Mutating a nanobody against a JAB domain-containing protein

The target is a JAB domain-containing protein from Synechococcales: MIAPSKLLLRCGCLTILERTLLASWPEEGCALLIGSQGEGSSLRLDHVWPGCNRWGRQPDLQPWGAGETPGRDCNFLLDPREQLAAQRWSRQHQQWIIGVAHSHPHSPPVPSAADRCRGVPHQLMLILSAQQGLRAWWLEEDRQVRPVPIDVD

The starting nanobody, numbered sequentially along its chain, is: QVQLVESGGGLVQAGGSLRLSCAASGRTDSLKAVGWFRQAQGKEREFVATIILIVGVTYYTNSVKGRFTISRDDATNTVYLQMNSLKPEDTAIYYCAARGIRSVGPASRPEYYDYWGQGTQVTVSS

Here is the predicted structure of the unmutated complex.
């Protein structure tokens, strides 16, 4: 799967995404992104699926990268039950999980080493910084990231 | 449409305080953030402070941290900038600005604010 040329999102979806990601402030929030093929090589965000939780008793995740601390505000886990539910729902609606979004309460909207390690190749990674805005990234097979422009309608 | 009206500017001696107000009217339920920018004579407009309305989180430029406080009163759709320990370098025209729901860029950049007031002069004498 090739990196999309852009991500299309409507103002209503953007509002829902931001509210979902900031609901856990000052802890990281997250959500699954359900979308569809847009025109050309673009992707469209159709639905924000709140699927993140902070499983404090899950196995300790070793932090990678010096700038991303292992505190509670820097860690999140996707609930596998929500991921499975979102996959089933999206198939019923001719859509699929196009990526994951999360918030950075204290850092720029740039993927950390831990984010790249936990991510799924060939999916979007949307990161919201309340101060610095929303950025979209595409995770390549080698876990390098490239920016994806966001077009808000 | 949103209109922003600033008030509370004026002349004050160094070390003094002022409180700026920004009254918002119109479709204010479409706003994500309200902030303050300032422009000194001969300089570019610079970020001062912002408040993210949905969560109440505040951000400040470094030169005003600990001296300025941004706050809001949702009942009156008013945002305040309390400016304490004022210095001559705080002299500027202060602008209230608001971000609509379409903005995805940094809160510190004026191009990501959709609505602007006309400004209020703050002058700090030595």
């Amino acid at each position: 799967m090739i990196a999309p040329s852009k991500l299309l999102l409507r103002c209503g979806c953007l509002t829902i995404l931001e509210r979902t990601l900031l609901a856990s402030w000052p802890e990281e929030g997250c959500a699954l992104l359900i979308g569809s093929q847009g025109e050309g090589s673009s992707l469209r965000l159709d639905h924000v699926w709140p699927g993140c939780n902070r499983w404090g008793r899950q196995p300790d995740l070793q932090p990678w990268g010096a700038g991303e601390t292992p505190g509670r505000d820097c860690n999140f886990l996707l609930d596998p039950r929500e991921q499975l539910a979102a996959q089933r729902w999206s198939r019923q609606h001719q859509q699929w999980i196009i990526g994951v979004a999360h918030s950075h309460p204290h850092s720029p909207p740039v993927p950390s080493a831990a984010d790249r390690c936990r991510g799924v190749p060939h999916q979007l990674m949307l990161i919201l910084s309340a101060q610095q805005g929303l950025r979209a990234w595409w995770l390549e097979e080698d876990r390098q990231v490239r920016p994806v422009p966001i077009d808000v309608d | 449409q949103v209109q922003l009206v600033e008030s509370g500017g004026g002349l004050v001696q160094a070390g003094g305080s002022l409180r700026l107000s920004c009254a918002a009217s119109g479709r204010t339920d479409s706003l994500k953030a309200v902030g303050w920018f300032r422009q000194a004579q001969g300089k570019e407009r610079e970020f001062v402070a912002t408040i993210i309305l949905i969560v109440g989180v505040t951000y400040y430029t470094n030169s005003v941290k600990g001296r300025f406080t941004i706050s809001r009163d949702d009942a009156t759709n008013t945002v305040y900038l309390q400016m304490n320990s004022l210095k001559p370098e705080d002299t500027a025209i202060y602008y209230c600005a608001a971000r609509g729901i379409r903005s995805v860029g940094p809160a510190s950049r004026p191009e990501y604010y959709d609505y602007w007031g006309q400004g209020t002069q703050v002058t700090v004498s030595s």

All structures and binding effects described here come from computational prediction, and none has been measured.

The first mutant carries P106L in the nanobody's CDR3, and predicted affinity falls. In the starting design, Pro106 rests against the target's Gln132, whereas the leucine version cannot be placed on the target with confidence. Proline restricts the backbone, so it may hold the loop in a useful shape. The starting design remains the incumbent, the best so far.

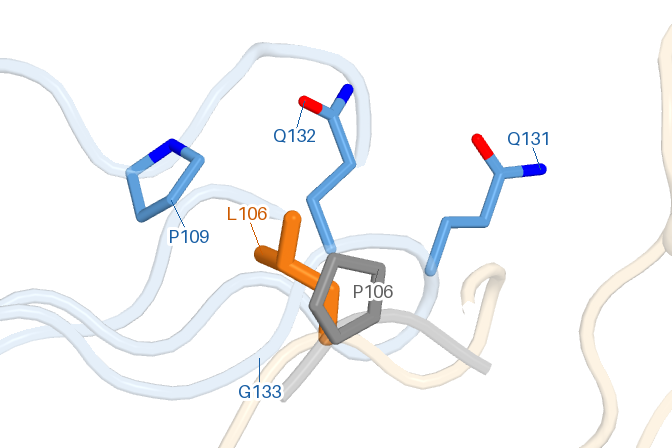
P106L is shown near target residues Gln131, Gln132 and Gly133, with the old side chain gray, the new one orange and the target's residues blue. The close-ups each come from a single predicted structure, whose polar contacts are dashed; the description keeps to bonds found in a majority of the models.

Pairing P106L with the neighboring mutation A107S also gives weaker predicted binding than the incumbent. The nanobody's Ala107 makes a backbone-to-backbone hydrogen bond with target Gln131. Serine could in principle keep that bond, but this mutant has no reliable pose to inspect. It does not rescue P106L, and its own effect cannot be separated out.

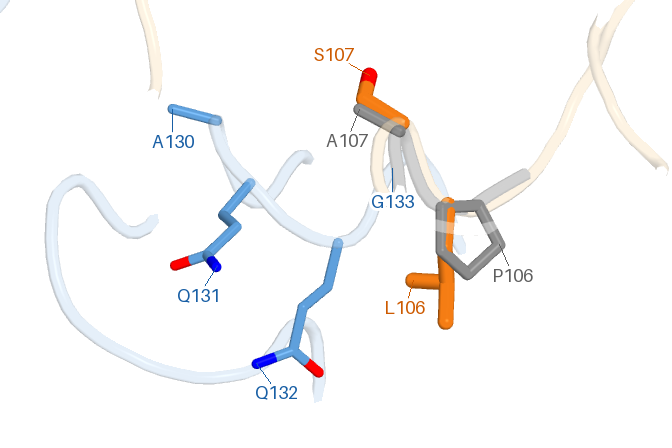
P106L and A107S are shown beside target residues Ala130 through Gly133.

With P106W, predicted affinity decreases. A large aromatic ring replaces the proline that touched target Gln132, and the binding geometry becomes uncertain. Since both leucine and tryptophan do worse, the position probably depends on proline's compactness or rigidity more than on hydrophobic surface.

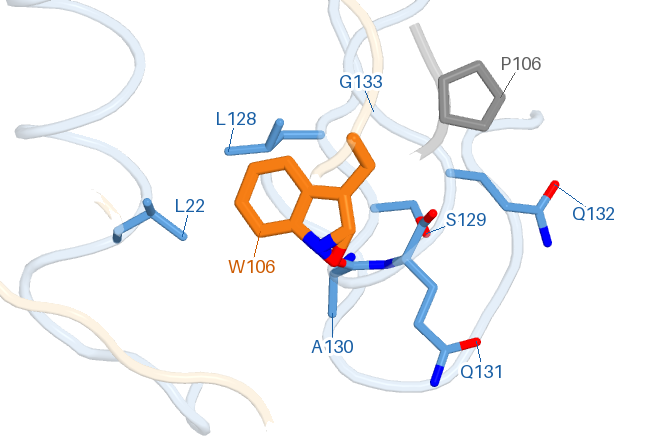
P106W is shown with target residues including Ala130, Gln131 and Gln132.

V104K, also in CDR3, weakens predicted binding. The nanobody's Val104 touches Leu14 on a target helix, while its backbone hydrogen-bonds to that of Leu134 on a target strand. The lysine mutant yields no trustworthy pose. A likely reason is the cost of putting a charge among nonpolar side chains.

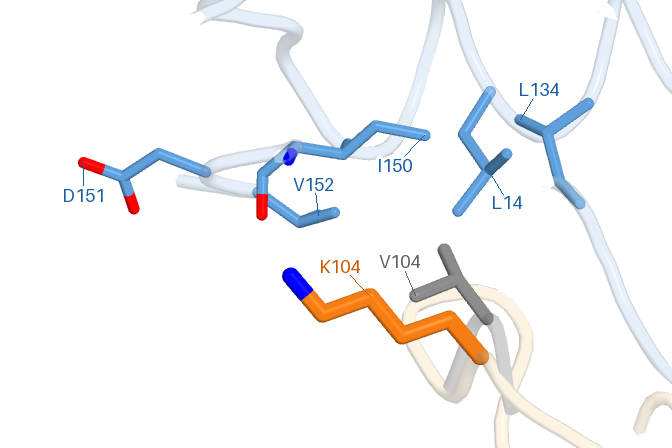
V104K is laid onto the earlier design's pose, near target residues Leu14, Leu134, Ile150 and Val152.

The CDR3 mutation S108E leaves predicted affinity about the same. Ser108 has no consistent contact with the target, while glutamate reaches target Gln131, lying against it and forming a hydrogen bond. Such a bond may merely replace bonds to water, which would explain the lack of gain. The serine stays.

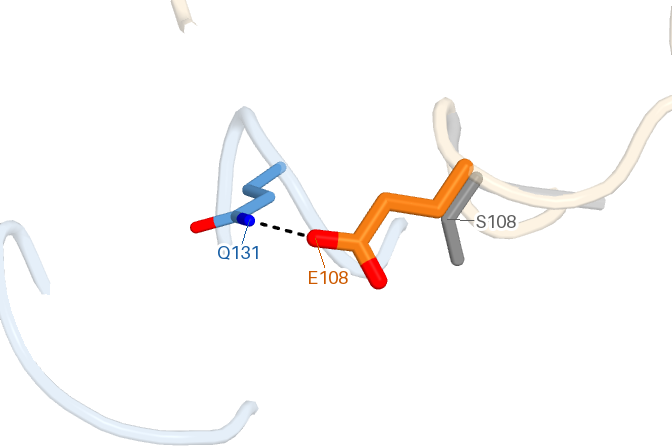
S108E is shown next to target Gln131.

Predicted affinity falls with V55T in CDR2. The nanobody's Val55 sits against Leu22 on a target helix, and with threonine no dependable pose emerges. The two side chains have nearly the same shape, but threonine trades a methyl for a hydroxyl. That suggests the spot needs nonpolar character, since leucine offers a hydroxyl no partner.

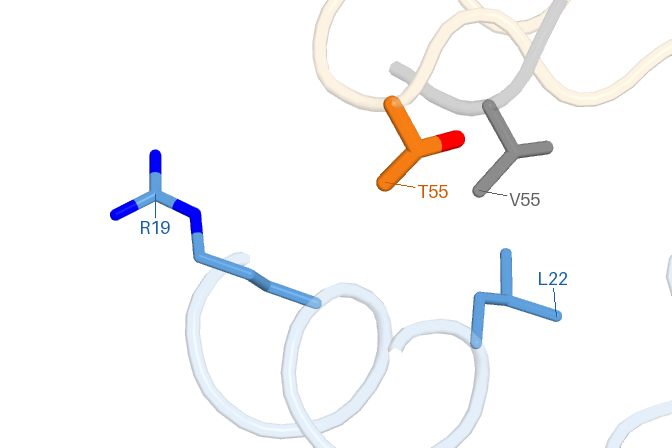
V55T is shown beside target residues Arg19 and Leu22.

For V104I, predicted affinity rises sharply. Isoleucine keeps valine's contact with target Leu14 and the backbone bond to Leu134, and it also reaches target Ile150 and Val152. Its extra carbon appears to fill a hydrophobic hollow between helix and strands, consistent with the poor result for lysine. Elsewhere, the nanobody's Ile52 gains a contact with target Ala130, and its Ile101 loses one with target Cys11. This mutant becomes the incumbent.

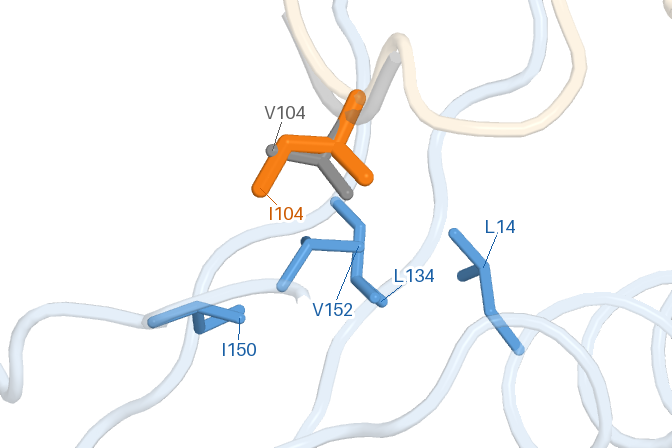
V104I is shown among target residues Leu14, Leu134, Ile150 and Val152.

Y59H in CDR2 makes little difference to predicted binding. Tyr59 lies against the target's Ala130 and Gln131, and the smaller histidine retains only Gln131. The tyrosine's additional reach therefore seems to contribute little. The incumbent is unchanged.

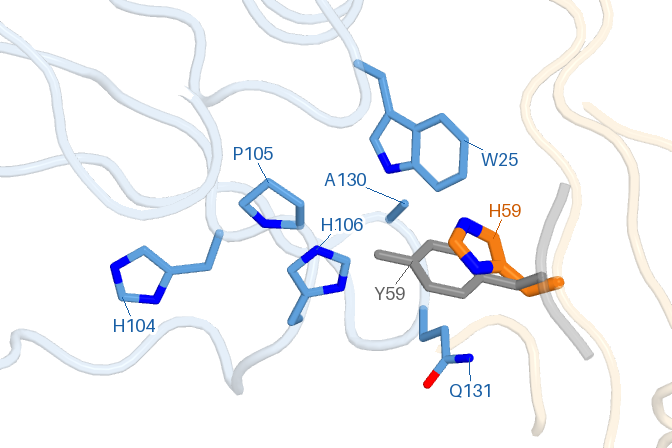
Y59H is shown with target residues including Trp25, Ala130 and Gln131.

Combining V57I in CDR2 with P106L makes predicted binding much weaker. In the incumbent, Val57 touches target Trp25 and Pro106 touches target Gln132; the double mutant has no convincing pose. P106L is the natural suspect, having already lowered predicted affinity by itself, but this mutant alone cannot apportion the loss. Neither mutation is kept.

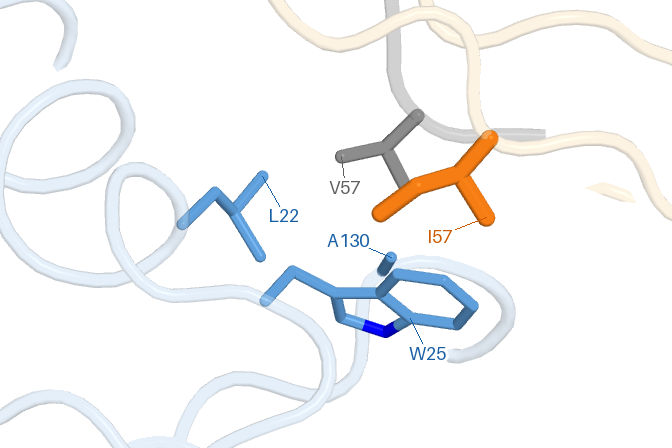
V57I is shown near target residues Leu22, Trp25 and Ala130.

After I52N in CDR2, predicted affinity is essentially unchanged. The nanobody's Ile52 touches target Leu22 and Ala130, while asparagine makes no persistent contact. Losing these contacts at so little cost suggests that isoleucine contributes only weakly here. The incumbent stands.

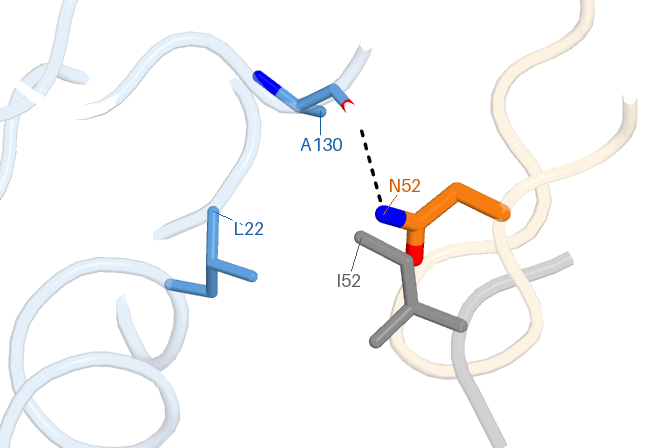
I52N is shown beside target residues Leu22 and Ala130.

I52W brings a large increase in predicted affinity. Tryptophan keeps the contacts with target Leu22 and Ala130, extends to target Glu18, and hydrogen-bonds to the backbone of Ala130. Its broad ring can span the space between the target's helix and loop, and its ring NH is a donor that isoleucine lacks. The site seems to reward this combination of size and bonding, which neither isoleucine nor asparagine provides. The new incumbent carries V104I and I52W.

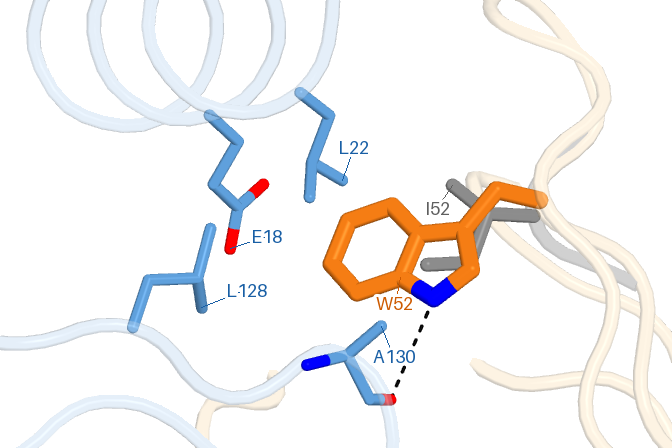
I52W is shown among target residues Glu18, Leu22, Leu128 and Ala130.

Predicted affinity decreases with R102I in CDR3. The incumbent's Arg102 lies against target Cys11 and Val152 and hydrogen-bonds to the backbone of Val152 and Asp153, at the end of the target chain. Isoleucine retains only the packing with Val152. It probably lacks both the length and the hydrogen-bond donors this site uses, so arginine stays.

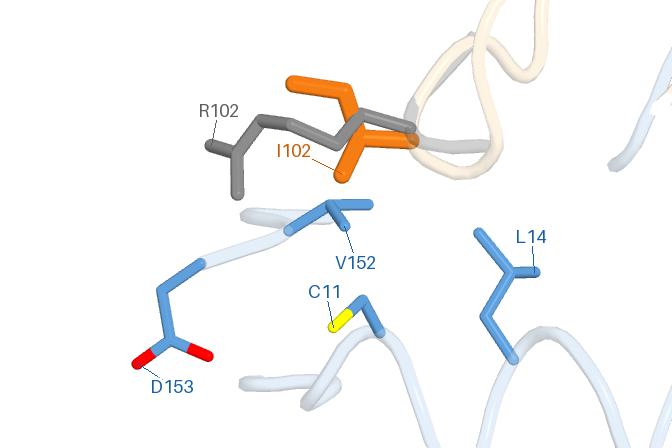
R102I is shown near target residues Cys11, Val152 and Asp153.

The CDR3 mutation A107P gives weaker predicted binding. Ala107 touches target Gln131 and shares a backbone hydrogen bond with it. Proline touches more of the target loop, from Ala130 to Gln132, but that bond disappears. Proline has no backbone NH to donate, and the wider contact apparently does not compensate. The mutation is dropped.

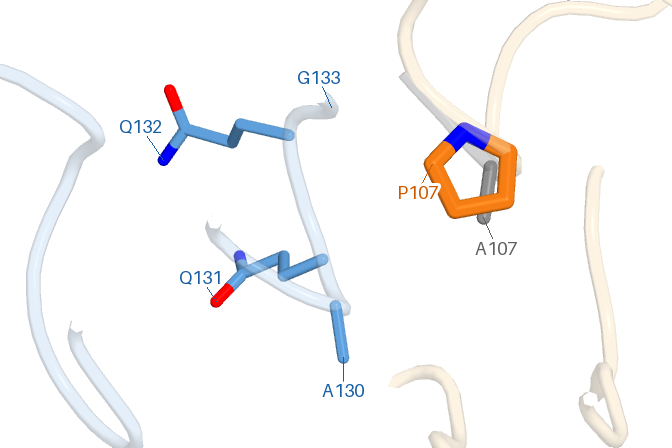
A107P is shown against target residues Ala130 through Gly133.

With L31I in CDR1 and Y59N in CDR2 together, predicted affinity increases. Neither leucine nor isoleucine at nanobody position 31 contacts the target consistently, and Asn59 touches target Gln131 just as tyrosine does in the incumbent. Elsewhere, the nanobody's Ile101 regains target Cys11, and its Ile104 now packs against target Leu134. A subtle repositioning may be responsible, but the contacts at the mutated sites do not explain the gain, and neither mutation can be credited alone. Both pass into the new incumbent.

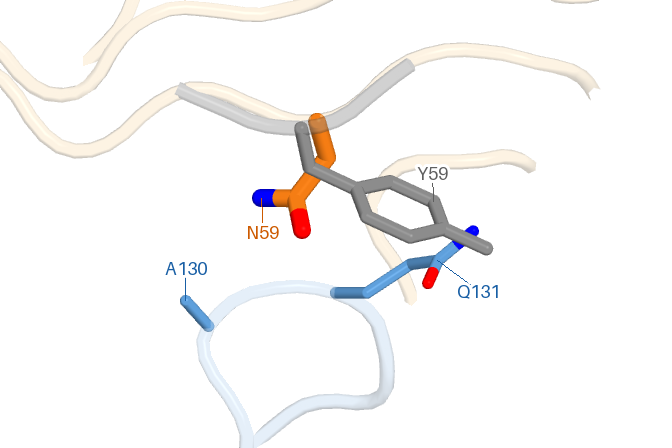
Y59N is shown beside target residues Ala130 and Gln131.

Predicted affinity falls steeply with I104S. The nanobody's Ile104 nestles among target Leu14, Leu134, Ile150 and Val152, with its backbone bonded to Leu134. Serine only grazes target Leu14, Gly133, Leu134 and Val152, and the nanobody's Val55 also loses a contact with target Arg19. A small polar side chain presumably leaves the hollow unfilled. Together with the valine and lysine results, this argues for a sizeable nonpolar residue, and isoleucine is retained.

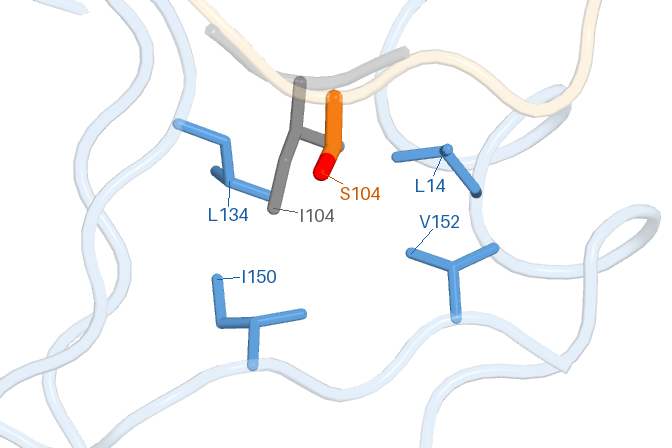
I104S is shown among target residues Leu14, Leu134, Ile150 and Val152.

V57I, this time alone, leaves predicted binding about where it was. Isoleucine keeps valine's contact with target Trp25 and adds target Leu22 and Ala130, while the nanobody's Val55 loses target Arg19. The gains and the loss may offset each other, and valine stays. The result also points to P106L as the cause of the earlier double mutant's decline, although the incumbent has changed since then.

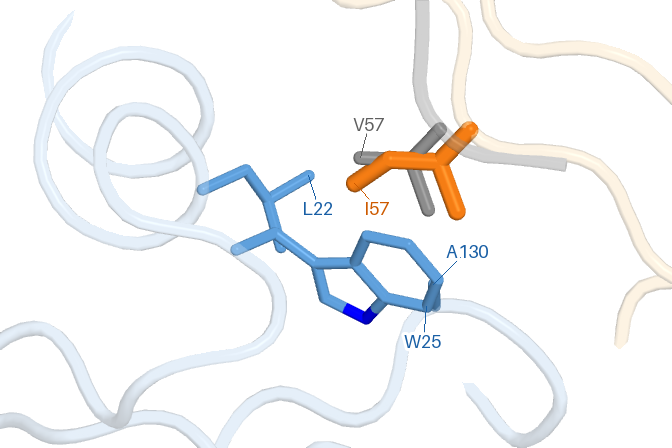
V57I is shown with target residues Leu22, Trp25 and Ala130.

The best design overall carries L31I, I52W, Y59N and V104I. Its interface is modelled with confidence, and its predicted binding is much stronger than that of the starting nanobody.

Its sequence is: QVQLVESGGGLVQAGGSLRLSCAASGRTDSIKAVGWFRQAQGKEREFVATIWLIVGVTNYTNSVKGRFTISRDDATNTVYLQMNSLKPEDTAIYYCAARGIRSIGPASRPEYYDYWGQGTQVTVSS

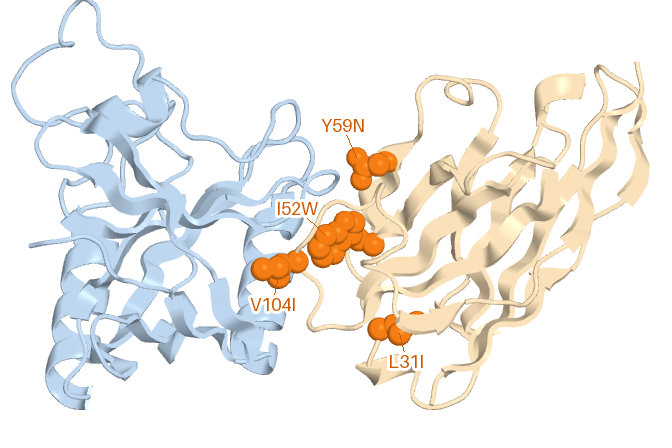
The whole final complex is shown with the target pale blue, the binder pale orange and the side chains that differ from the start as orange spheres.

Against this target, the predictions chiefly favor filling two sites. Isoleucine at nanobody position 104 occupies the hydrophobic hollow formed by target Leu14, Leu134, Ile150 and Val152, while bonding to the backbone of Leu134. Tryptophan at nanobody position 52 spans target Glu18, Leu22 and Ala130 and bonds to the backbone of Ala130.

Around these, the predictions favor a nanobody with nonpolar Val55 against target Leu22, a long hydrogen-bond donor such as Arg102 at the target's chain end, Pro106 beside target Gln132, and Ala107 with its backbone free to bond to target Gln131. The salt bridge from nanobody Lys32 to target Glu18 persists, as does the contact from nanobody Ile54 to target Arg19, but neither position is tested. Nanobody positions 57, 59 and 108 tolerate some variation. The changes to avoid are a charged or small polar residue at 104, a hydroxyl at 55, a shorter nonpolar residue at 102, a bulky replacement for Pro106, and proline at 107.